Interviewer: The target is NADH-quinone oxidoreductase subunit C from unclassified Acidobacteriota, possibly a single domain of it: MVKRFRAKFGTALLEAIEDRKQAILTVERAKLVEISLYLRDEEKFDMLSSLTAVDWPKREKRFDVVLDLYSFPKNERLRLKVHAADAEEVPSVVSVWSAANWQEREVFDMFGIVFSGHPDLKRILLPDEWQGYPLRKDYDILQQDTAWVRENLGIESGQ

The starting design is a 64-residue minibinder: MDKYEELYELHIKLQQLRSKMSMIKYELKKNASPEGKKELYAAIYEFIEVALKFKKIADELAEQ

Modelled complex:
Amino acid sequence: MVKRFRAKFGTALLEAIEDRKQAILTVERAKLVEISLYLRDEEKFDMLSSLTAVDWPKREKRFDVVLDLYSFPKNERLRLKVHAADAEEVPSVVSVWSAANWQEREVFDMFGIVFSGHPDLKRILLPDEWQGYPLRKDYDILQQDTAWVRENLGIESGQ
Amino acid sequence: MDKYEELYELHIKLQQLRSKMSMIKYELKKNASPEGKKELYAAIYEFIEVALKFKKIADELAEQ
């Protein structure tokens, strides 16, 4: 699989790591939808098991967006990654795997990563008025309406 | 305790909290209440805490 992928996508493949359990491919963010269509249609990765993010706050491109893929015909796993700086958009893969819909919304809700082309990208867990993105490593959990939070929930401000 | 077992337990807790928050949000849209808002925010803070624990352990395993 990786050899065919490298031959097809060339420089869009930024890093490939092969492990006994799965290959890990880091690809150009702009090529994500094209690559996802290839992986689904030609390499038979018909299932998106998970779509998550990892925050590396000291990196220029601080976010990894991580897609865990599975092929039922091949009984094979694949991890696909893209890098995104803060404020960089990631192409939505909802058109490729419908399971991405709610997972992209949760990643947006928790990290503030915008998925361009998502049909309805809005907060799914947090209320609309919530300030910030709580799974970023530099987030202060107590920055919400701290007077209300302390009075009503007994949670101390980060002062 | 086995880190894989702990991740599994935290994953289950996160699913329970997602369902709880969705249910509370639905009820608040029907019948807004200060008690419902308190319940929602308490669930949100618990979700964030559990999610941060999950990611810390997952990051540790990825570095093996």

How does it sit on the target?

Designer: Every structure and binding outcome here comes from prediction, not measurement. The binder has two helices, and the second makes most of the contacts. Its Tyr41, Ile44, Tyr45 and Ile48 gather around target Trp130, while its Phe47 rests against target Met110 and Leu125. From the first helix, Arg18 forms a salt bridge with target Glu106.

Interviewer: The first candidate changes the binder by Met21→Trp, Ile44→Phe and Lys55→Tyr. What happens?

Designer: It ranks far lower, so the starting design remains the working design. Originally, Met21 touches target Leu125, Ile44 fits against target Leu126, Pro127 and Trp130, and Lys55 hydrogen-bonds to the backbone of target Ala53. Three aromatic side chains may crowd these sites, but the candidate cannot be placed reliably on the target, so the cause is uncertain.

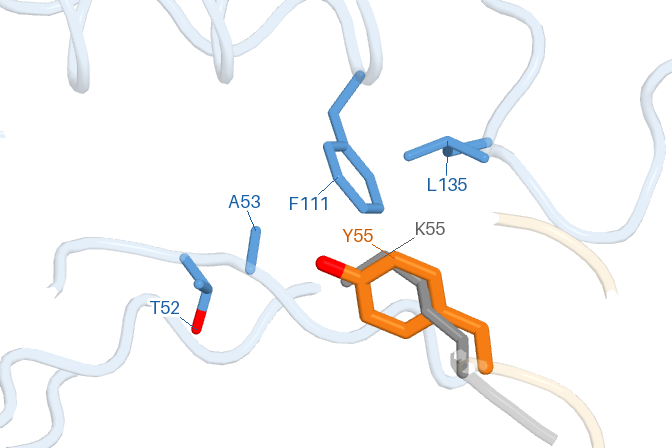
Lys55→Tyr is shown near target Thr52, Ala53, Phe111 and Leu135, with the old side chain gray, the new one orange and target residues blue. Throughout, dashed lines are the polar contacts of just the one model drawn; some don't hold up in repeat predictions, and the text doesn't count them.

Interviewer: What about Lys38→Asn, Leu52→Lys and Asp59→Glu?

Designer: This candidate is predicted to bind better and becomes the working design. Asn38 hydrogen-bonds to target Trp148, giving up lysine's contacts with target Asn152 and Leu153. Glu59, one carbon longer than aspartate, reaches target Lys137 for a salt bridge. Lys52 only grazes target Leu135, where leucine packed. The new polar bonds may outweigh the lost packing, though no replacement is isolated.

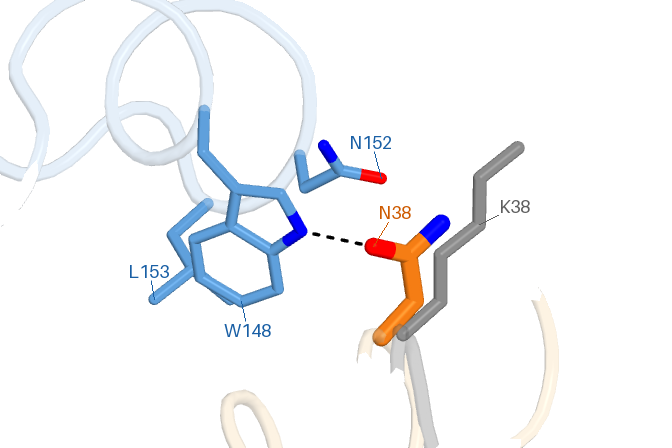
Lys38→Asn is shown beside target Trp148, Asn152 and Leu153.

Interviewer: And Ala58→Leu, Leu61→Ile and Ala62→Leu, toward the end of the second helix?

Designer: Together they are expected to enhance affinity, and all three carry forward. None of the old residues contacts the target consistently. Now Leu58 lies against target Val54, Ile61 brushes target Arg79, and Leu62 lightly meets target Val54, Trp56, Arg79 and Lys81. The leucines plausibly extend the interface over nonpolar surface that alanine leaves uncovered.

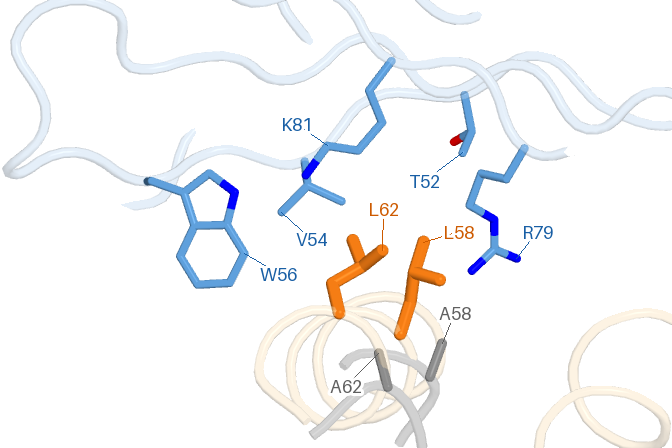
Ala62→Leu and Ala58→Leu are shown with target Thr52, Val54, Trp56, Arg79 and Lys81.

Interviewer: What does Leu62→Ala do by itself?

Designer: It is predicted to diminish binding, so Leu62 stays. Alanine keeps only a faint contact with target Trp56, and binder Leu58 also comes off target Val54. Leucine's light contacts therefore seem to matter, perhaps by helping to seat this end of the helix.

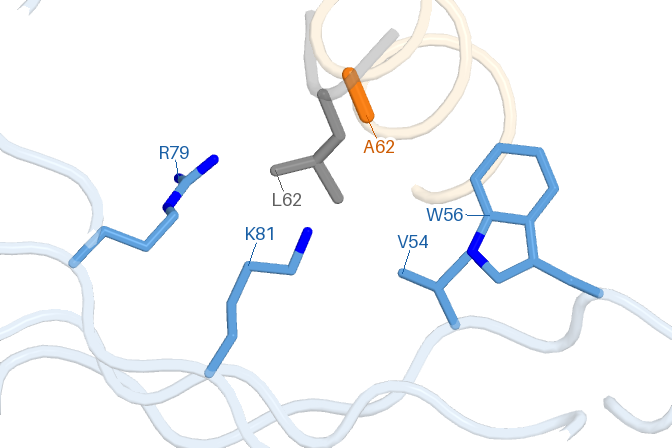
Leu62→Ala is shown near target Val54, Trp56, Arg79 and Lys81.

Interviewer: How do Phe47→Tyr, Leu62→Val and Glu63→Val fare?

Designer: The candidate is predicted to bind far worse and is set aside. Tyr47 keeps phenylalanine's contacts with target Met110 and Leu125 and adds a hydrogen bond to target Glu106, which may not repay the cost of taking its hydroxyl out of water. The shorter Val62 skims only target Arg79, while Val63 meets target Trp56 as glutamate does. Any of the three could contribute.

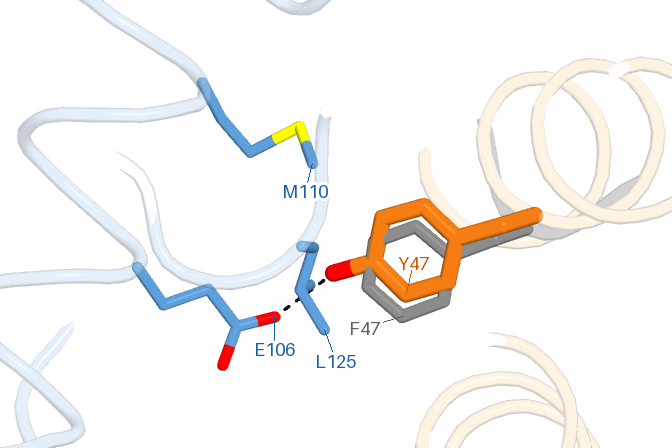
Phe47→Tyr is shown with target Glu106, Met110 and Leu125.

Interviewer: What follows from Arg18→Lys, Tyr41→Gly and Leu58→Trp?

Designer: They are expected to reduce affinity greatly, and the working design stands. Lys18 preserves the salt bridge to target Glu106, and Trp58 still covers target Val54. Gly41, however, loses tyrosine's packing against target Pro127, Trp130 and Trp148, and glycine tends to destabilize helices. That is a likely cause, although binder Glu59 and Glu63 also lose contact with target Trp56, near the bulky new tryptophan.

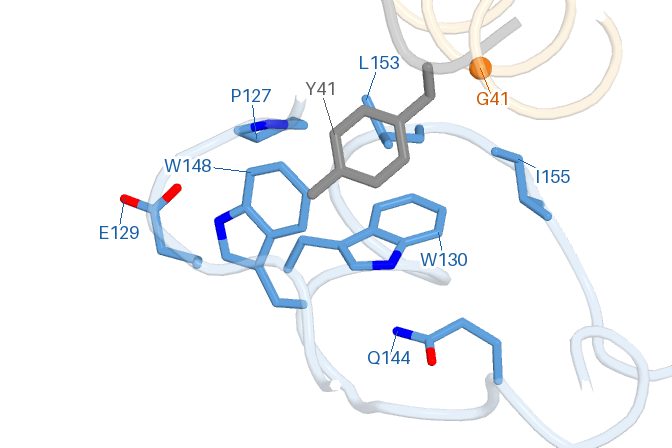
Tyr41→Gly is shown among target residues including Pro127, Trp130 and Trp148.

Interviewer: And Lys52→Arg alone?

Designer: It ranks about the same, so lysine remains. Where lysine lightly touches target Pro134 and Leu135, arginine hydrogen-bonds to that proline's backbone. The bond may simply substitute for one with water.

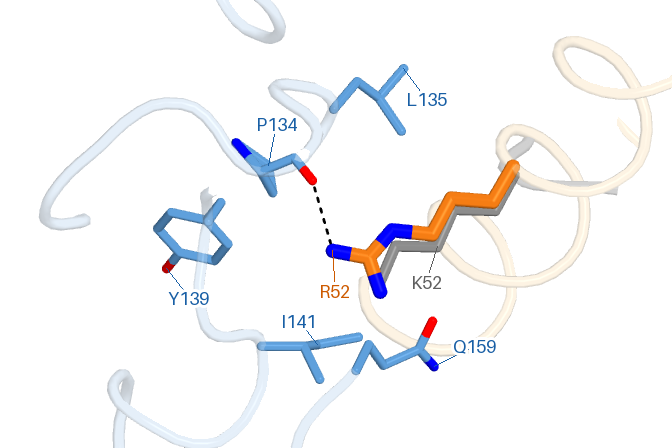
Lys52→Arg is shown near target Pro134, Leu135, Tyr139, Ile141 and Gln159.

Interviewer: What about Phe47→Lys, Leu58→Lys and Leu62→Met?

Designer: These are predicted to diminish binding sharply and are dropped. No dependable bound arrangement emerges, so only the old contacts offer clues. Phe47 faces target Met110 and Leu125, and Leu58 faces target Val54, all hydrophobic partners that probably suit a charged lysine poorly. The part played by Met62 is unclear.

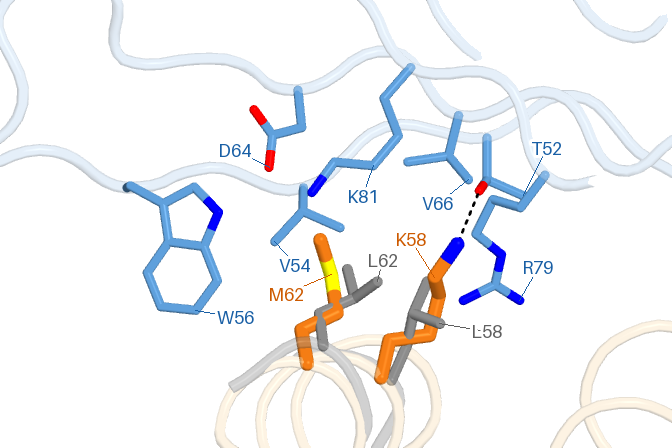
Leu58→Lys and Leu62→Met are shown among target residues including Val54, Trp56, Val66 and Arg79.

Interviewer: How does the single replacement Glu59→Leu compare?

Designer: It ranks far lower, and Glu59 is retained. Leucine still reaches target Val54 but loses the contact with target Trp56 and the salt bridge to target Lys137. Binder Ile48, Lys55 and Leu58 lose contacts too, which suggests that the charge pair helps position a long stretch of the helix.

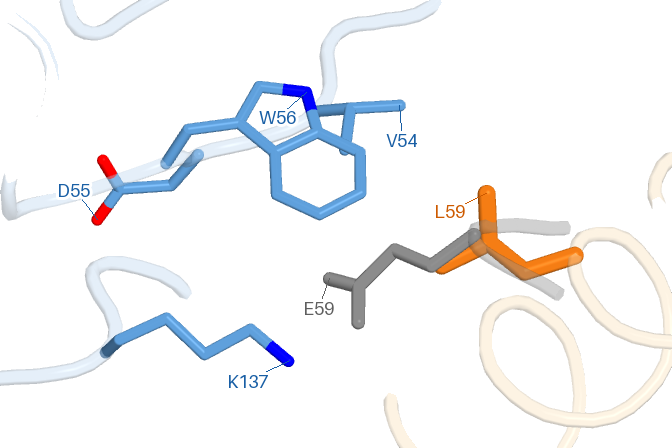
Glu59→Leu is shown with target Val54, Asp55, Trp56 and Lys137.

Interviewer: In the first helix, what does Tyr4→Glu do?

Designer: It is predicted to boost binding and joins the working design. Tyrosine has no consistent partner here, whereas glutamate hydrogen-bonds to target Gln22 and forms a salt bridge with target Arg79. Its negative charge probably gives the start of this helix an attachment point. Farther away, binder Arg18 gains contact with target Trp102, and binder Tyr41 hydrogen-bonds to target Glu129.

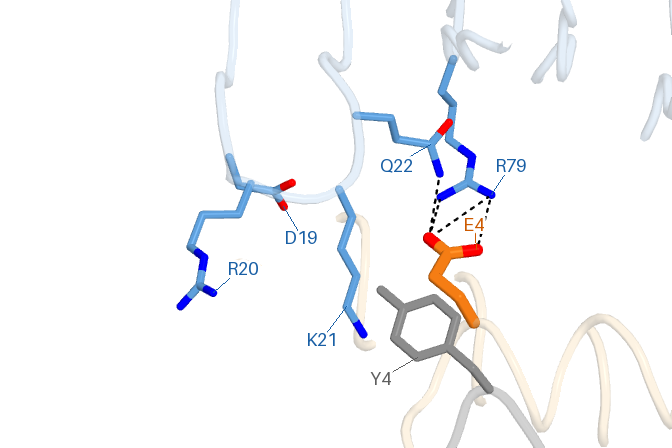
Tyr4→Glu is shown near target Asp19, Arg20, Lys21, Gln22 and Arg79.

Interviewer: With Glu4 in the binder, what does Lys52→Arg give?

Designer: Predicted binding is again essentially unchanged, and lysine stays. Arginine trades lysine's packing against target Leu135 for the backbone hydrogen bond to target Pro134. In neither background does that bond bring a clear advantage.

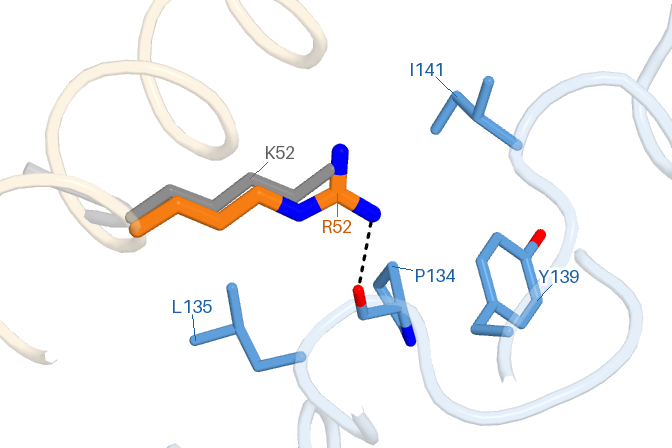
Lys52→Arg is shown beside target Pro134, Leu135, Tyr139 and Ile141.

Interviewer: What about His11→Ser, Lys25→Gln and Asn38→Lys?

Designer: The candidate ranks about level and is not adopted. Ser11 loses histidine's marginal contact with target Ser49. Gln25 keeps a hydrogen bond to the target backbone at Leu125 but drops the one at Ile124. Lys38 touches target Asn152 as well as Leu153, asparagine's partner in the current model. These exchanges may be minor, or they may cancel.

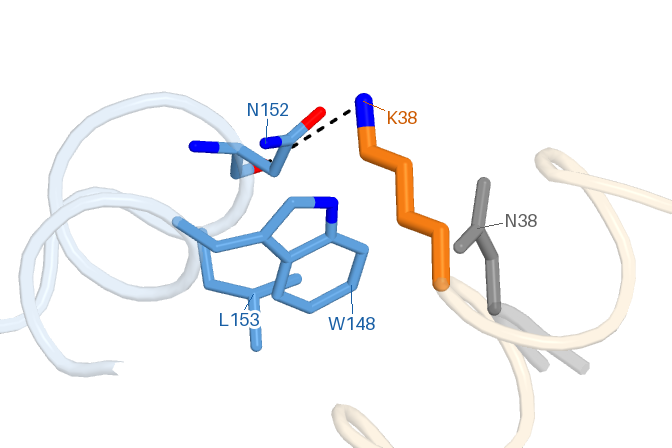
Asn38→Lys is shown with target Trp148, Asn152 and Leu153.

Interviewer: And Ser19→Met, Pro34→Lys and Lys37→Arg?

Designer: Expected affinity hardly moves, so the working design holds. Binder position 19 has no lasting contact either way. Lys34 pairs with target Glu151 where proline has no partner, and Arg37 exchanges packing against target Trp148 for a salt bridge with target Glu129. Salt bridges exposed to water often add little, which may apply here.

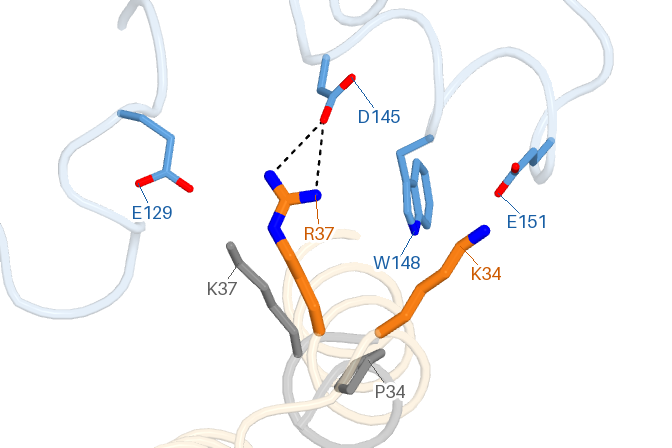
Lys37→Arg and Pro34→Lys are shown near target Glu129, Asp145, Trp148 and Glu151.

Interviewer: How does a candidate with Glu4→Tyr, Phe54→Tyr and Lys55→Glu do?

Designer: It is predicted to bind about equally well and is not carried forward. Tyr4 leaves target Gln22 and Arg79 for target Asp19 and Arg20. Tyr54, like phenylalanine, makes only glancing contact. Glu55 loses target Phe111 but gains a salt bridge to target Lys137 and a hydrogen bond to the backbone of target Asp55. Since Glu4 helps on its own, the other replacements may be offsetting its removal.

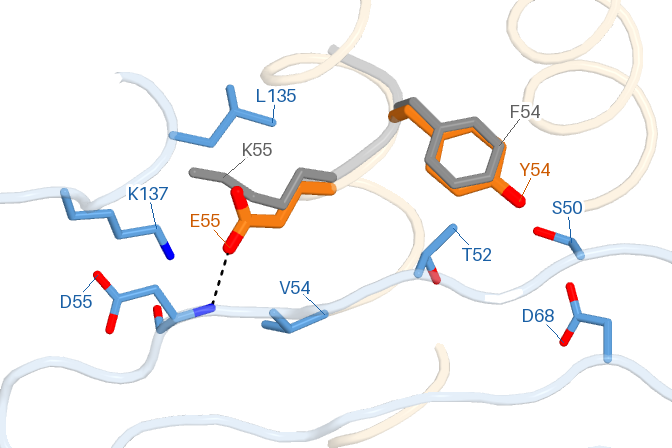
Lys55→Glu and Phe54→Tyr are shown among target residues including Thr52, Val54, Asp55 and Lys137.

Interviewer: What comes of Asn38→Gln, Ile61→Val and Leu62→Val?

Designer: They are expected to reduce affinity, and none is kept. Gln38 sits more loosely against target Leu153 than asparagine, while Val61 retains isoleucine's faint contacts. Leu62 by now nestles against target Ile24, Trp56 and Lys81, whereas Val62 meets target Val66 and hydrogen-bonds through its own backbone to target Lys81. A penalty for shorter reach would agree with the alanine result, though it is not isolated here.

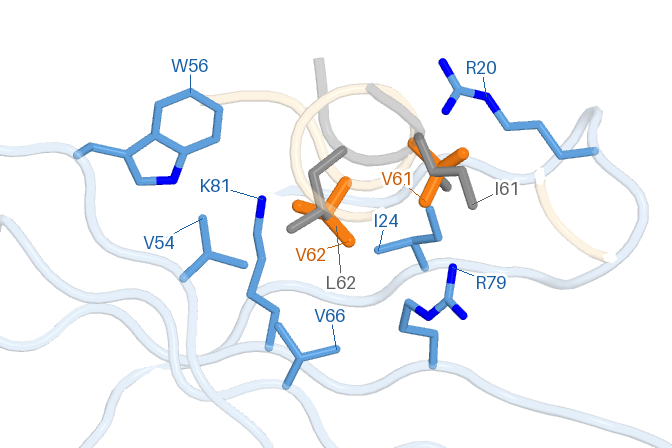
Leu62→Val and Ile61→Val are shown among target residues including Ile24, Trp56, Val66, Arg79 and Lys81.

Interviewer: And Asn31→Glu, in the loop between the binder's helices?

Designer: Its rank is much the same, so asparagine stays. Neither residue holds a contact with the target, which probably explains why the added charge matters so little.

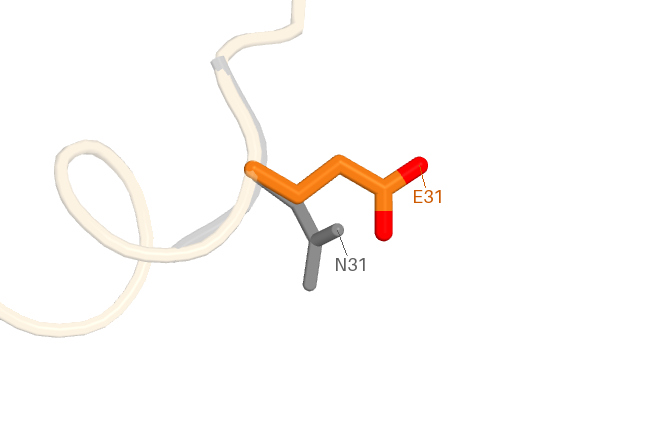
Asn31→Glu is shown with no target residue close enough to be drawn.

Interviewer: What about Ile48→Val, Leu58→Phe and Glu63→Met?

Designer: This candidate ranks lower, leaving the working design in place. Val48, a carbon smaller than isoleucine, no longer reaches target Trp130. Phe58 adds target Thr52 and Arg79 to leucine's contacts, but binder Glu4 loses its bonds to target Gln22 and Arg79, possibly because the ring competes for that arginine. Met63 stays on target Trp56. Either loss could explain the decline.

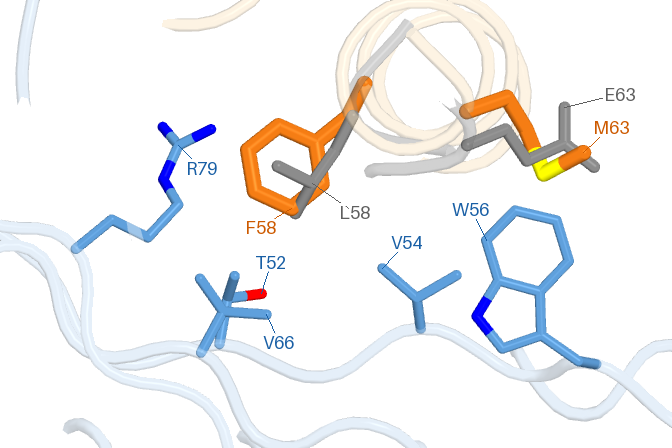
Leu58→Phe and Glu63→Met are shown with target Thr52, Val54, Trp56, Val66 and Arg79.

Interviewer: Which design is best overall?

Designer: It is the working design, carrying Tyr4→Glu, Lys38→Asn, Leu52→Lys, Ala58→Leu, Asp59→Glu, Leu61→Ile and Ala62→Leu. It ranks far higher than the start, and its interface is predicted with confidence. Its sequence is: MDKEEELYELHIKLQQLRSKMSMIKYELKKNASPEGKNELYAAIYEFIEVAKKFKKILEEILEQ

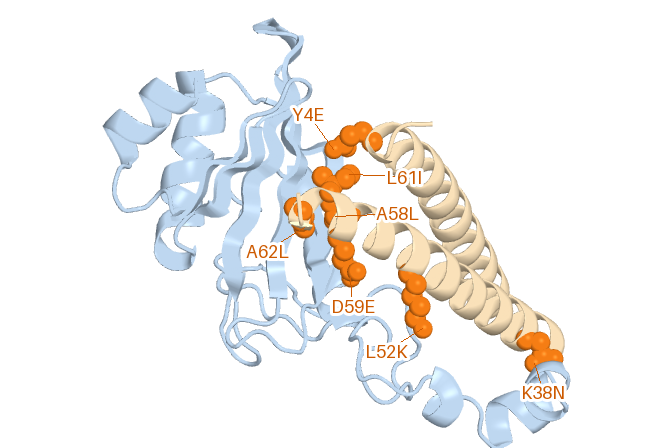
The whole final complex is shown with the target pale blue, the binder pale orange and the side chains that differ from the start as orange spheres.

Interviewer: What does this target want from a binder?

Designer: The predictions favor a hydrophobic helix face supported by well-placed charges. Binder Tyr41, Ile44, Tyr45 and Ile48 surround target Trp130, Phe47 covers target Met110 and Leu125, and Arg18 pairs with target Glu106. Farther along, Leu58 lies on target Val54 and Val66. Single replacements give the clearest support to three binder residues: glutamate at 59 for target Lys137, glutamate at 4 for target Gln22 and Arg79, and leucine at 62 for target Ile24, Trp56 and Lys81.

They disfavor swapping Glu59 for leucine or shrinking Leu62 to alanine. With less certainty, because the replacements come in groups, they also argue against trimming binder positions 41 or 48, adding polarity at 47, placing aromatic rings at 21, 44 and 55 together, or putting a ring or lysine at 58. Extra polar bonds from binder positions 34, 37 and 52 bring no clear predicted gain.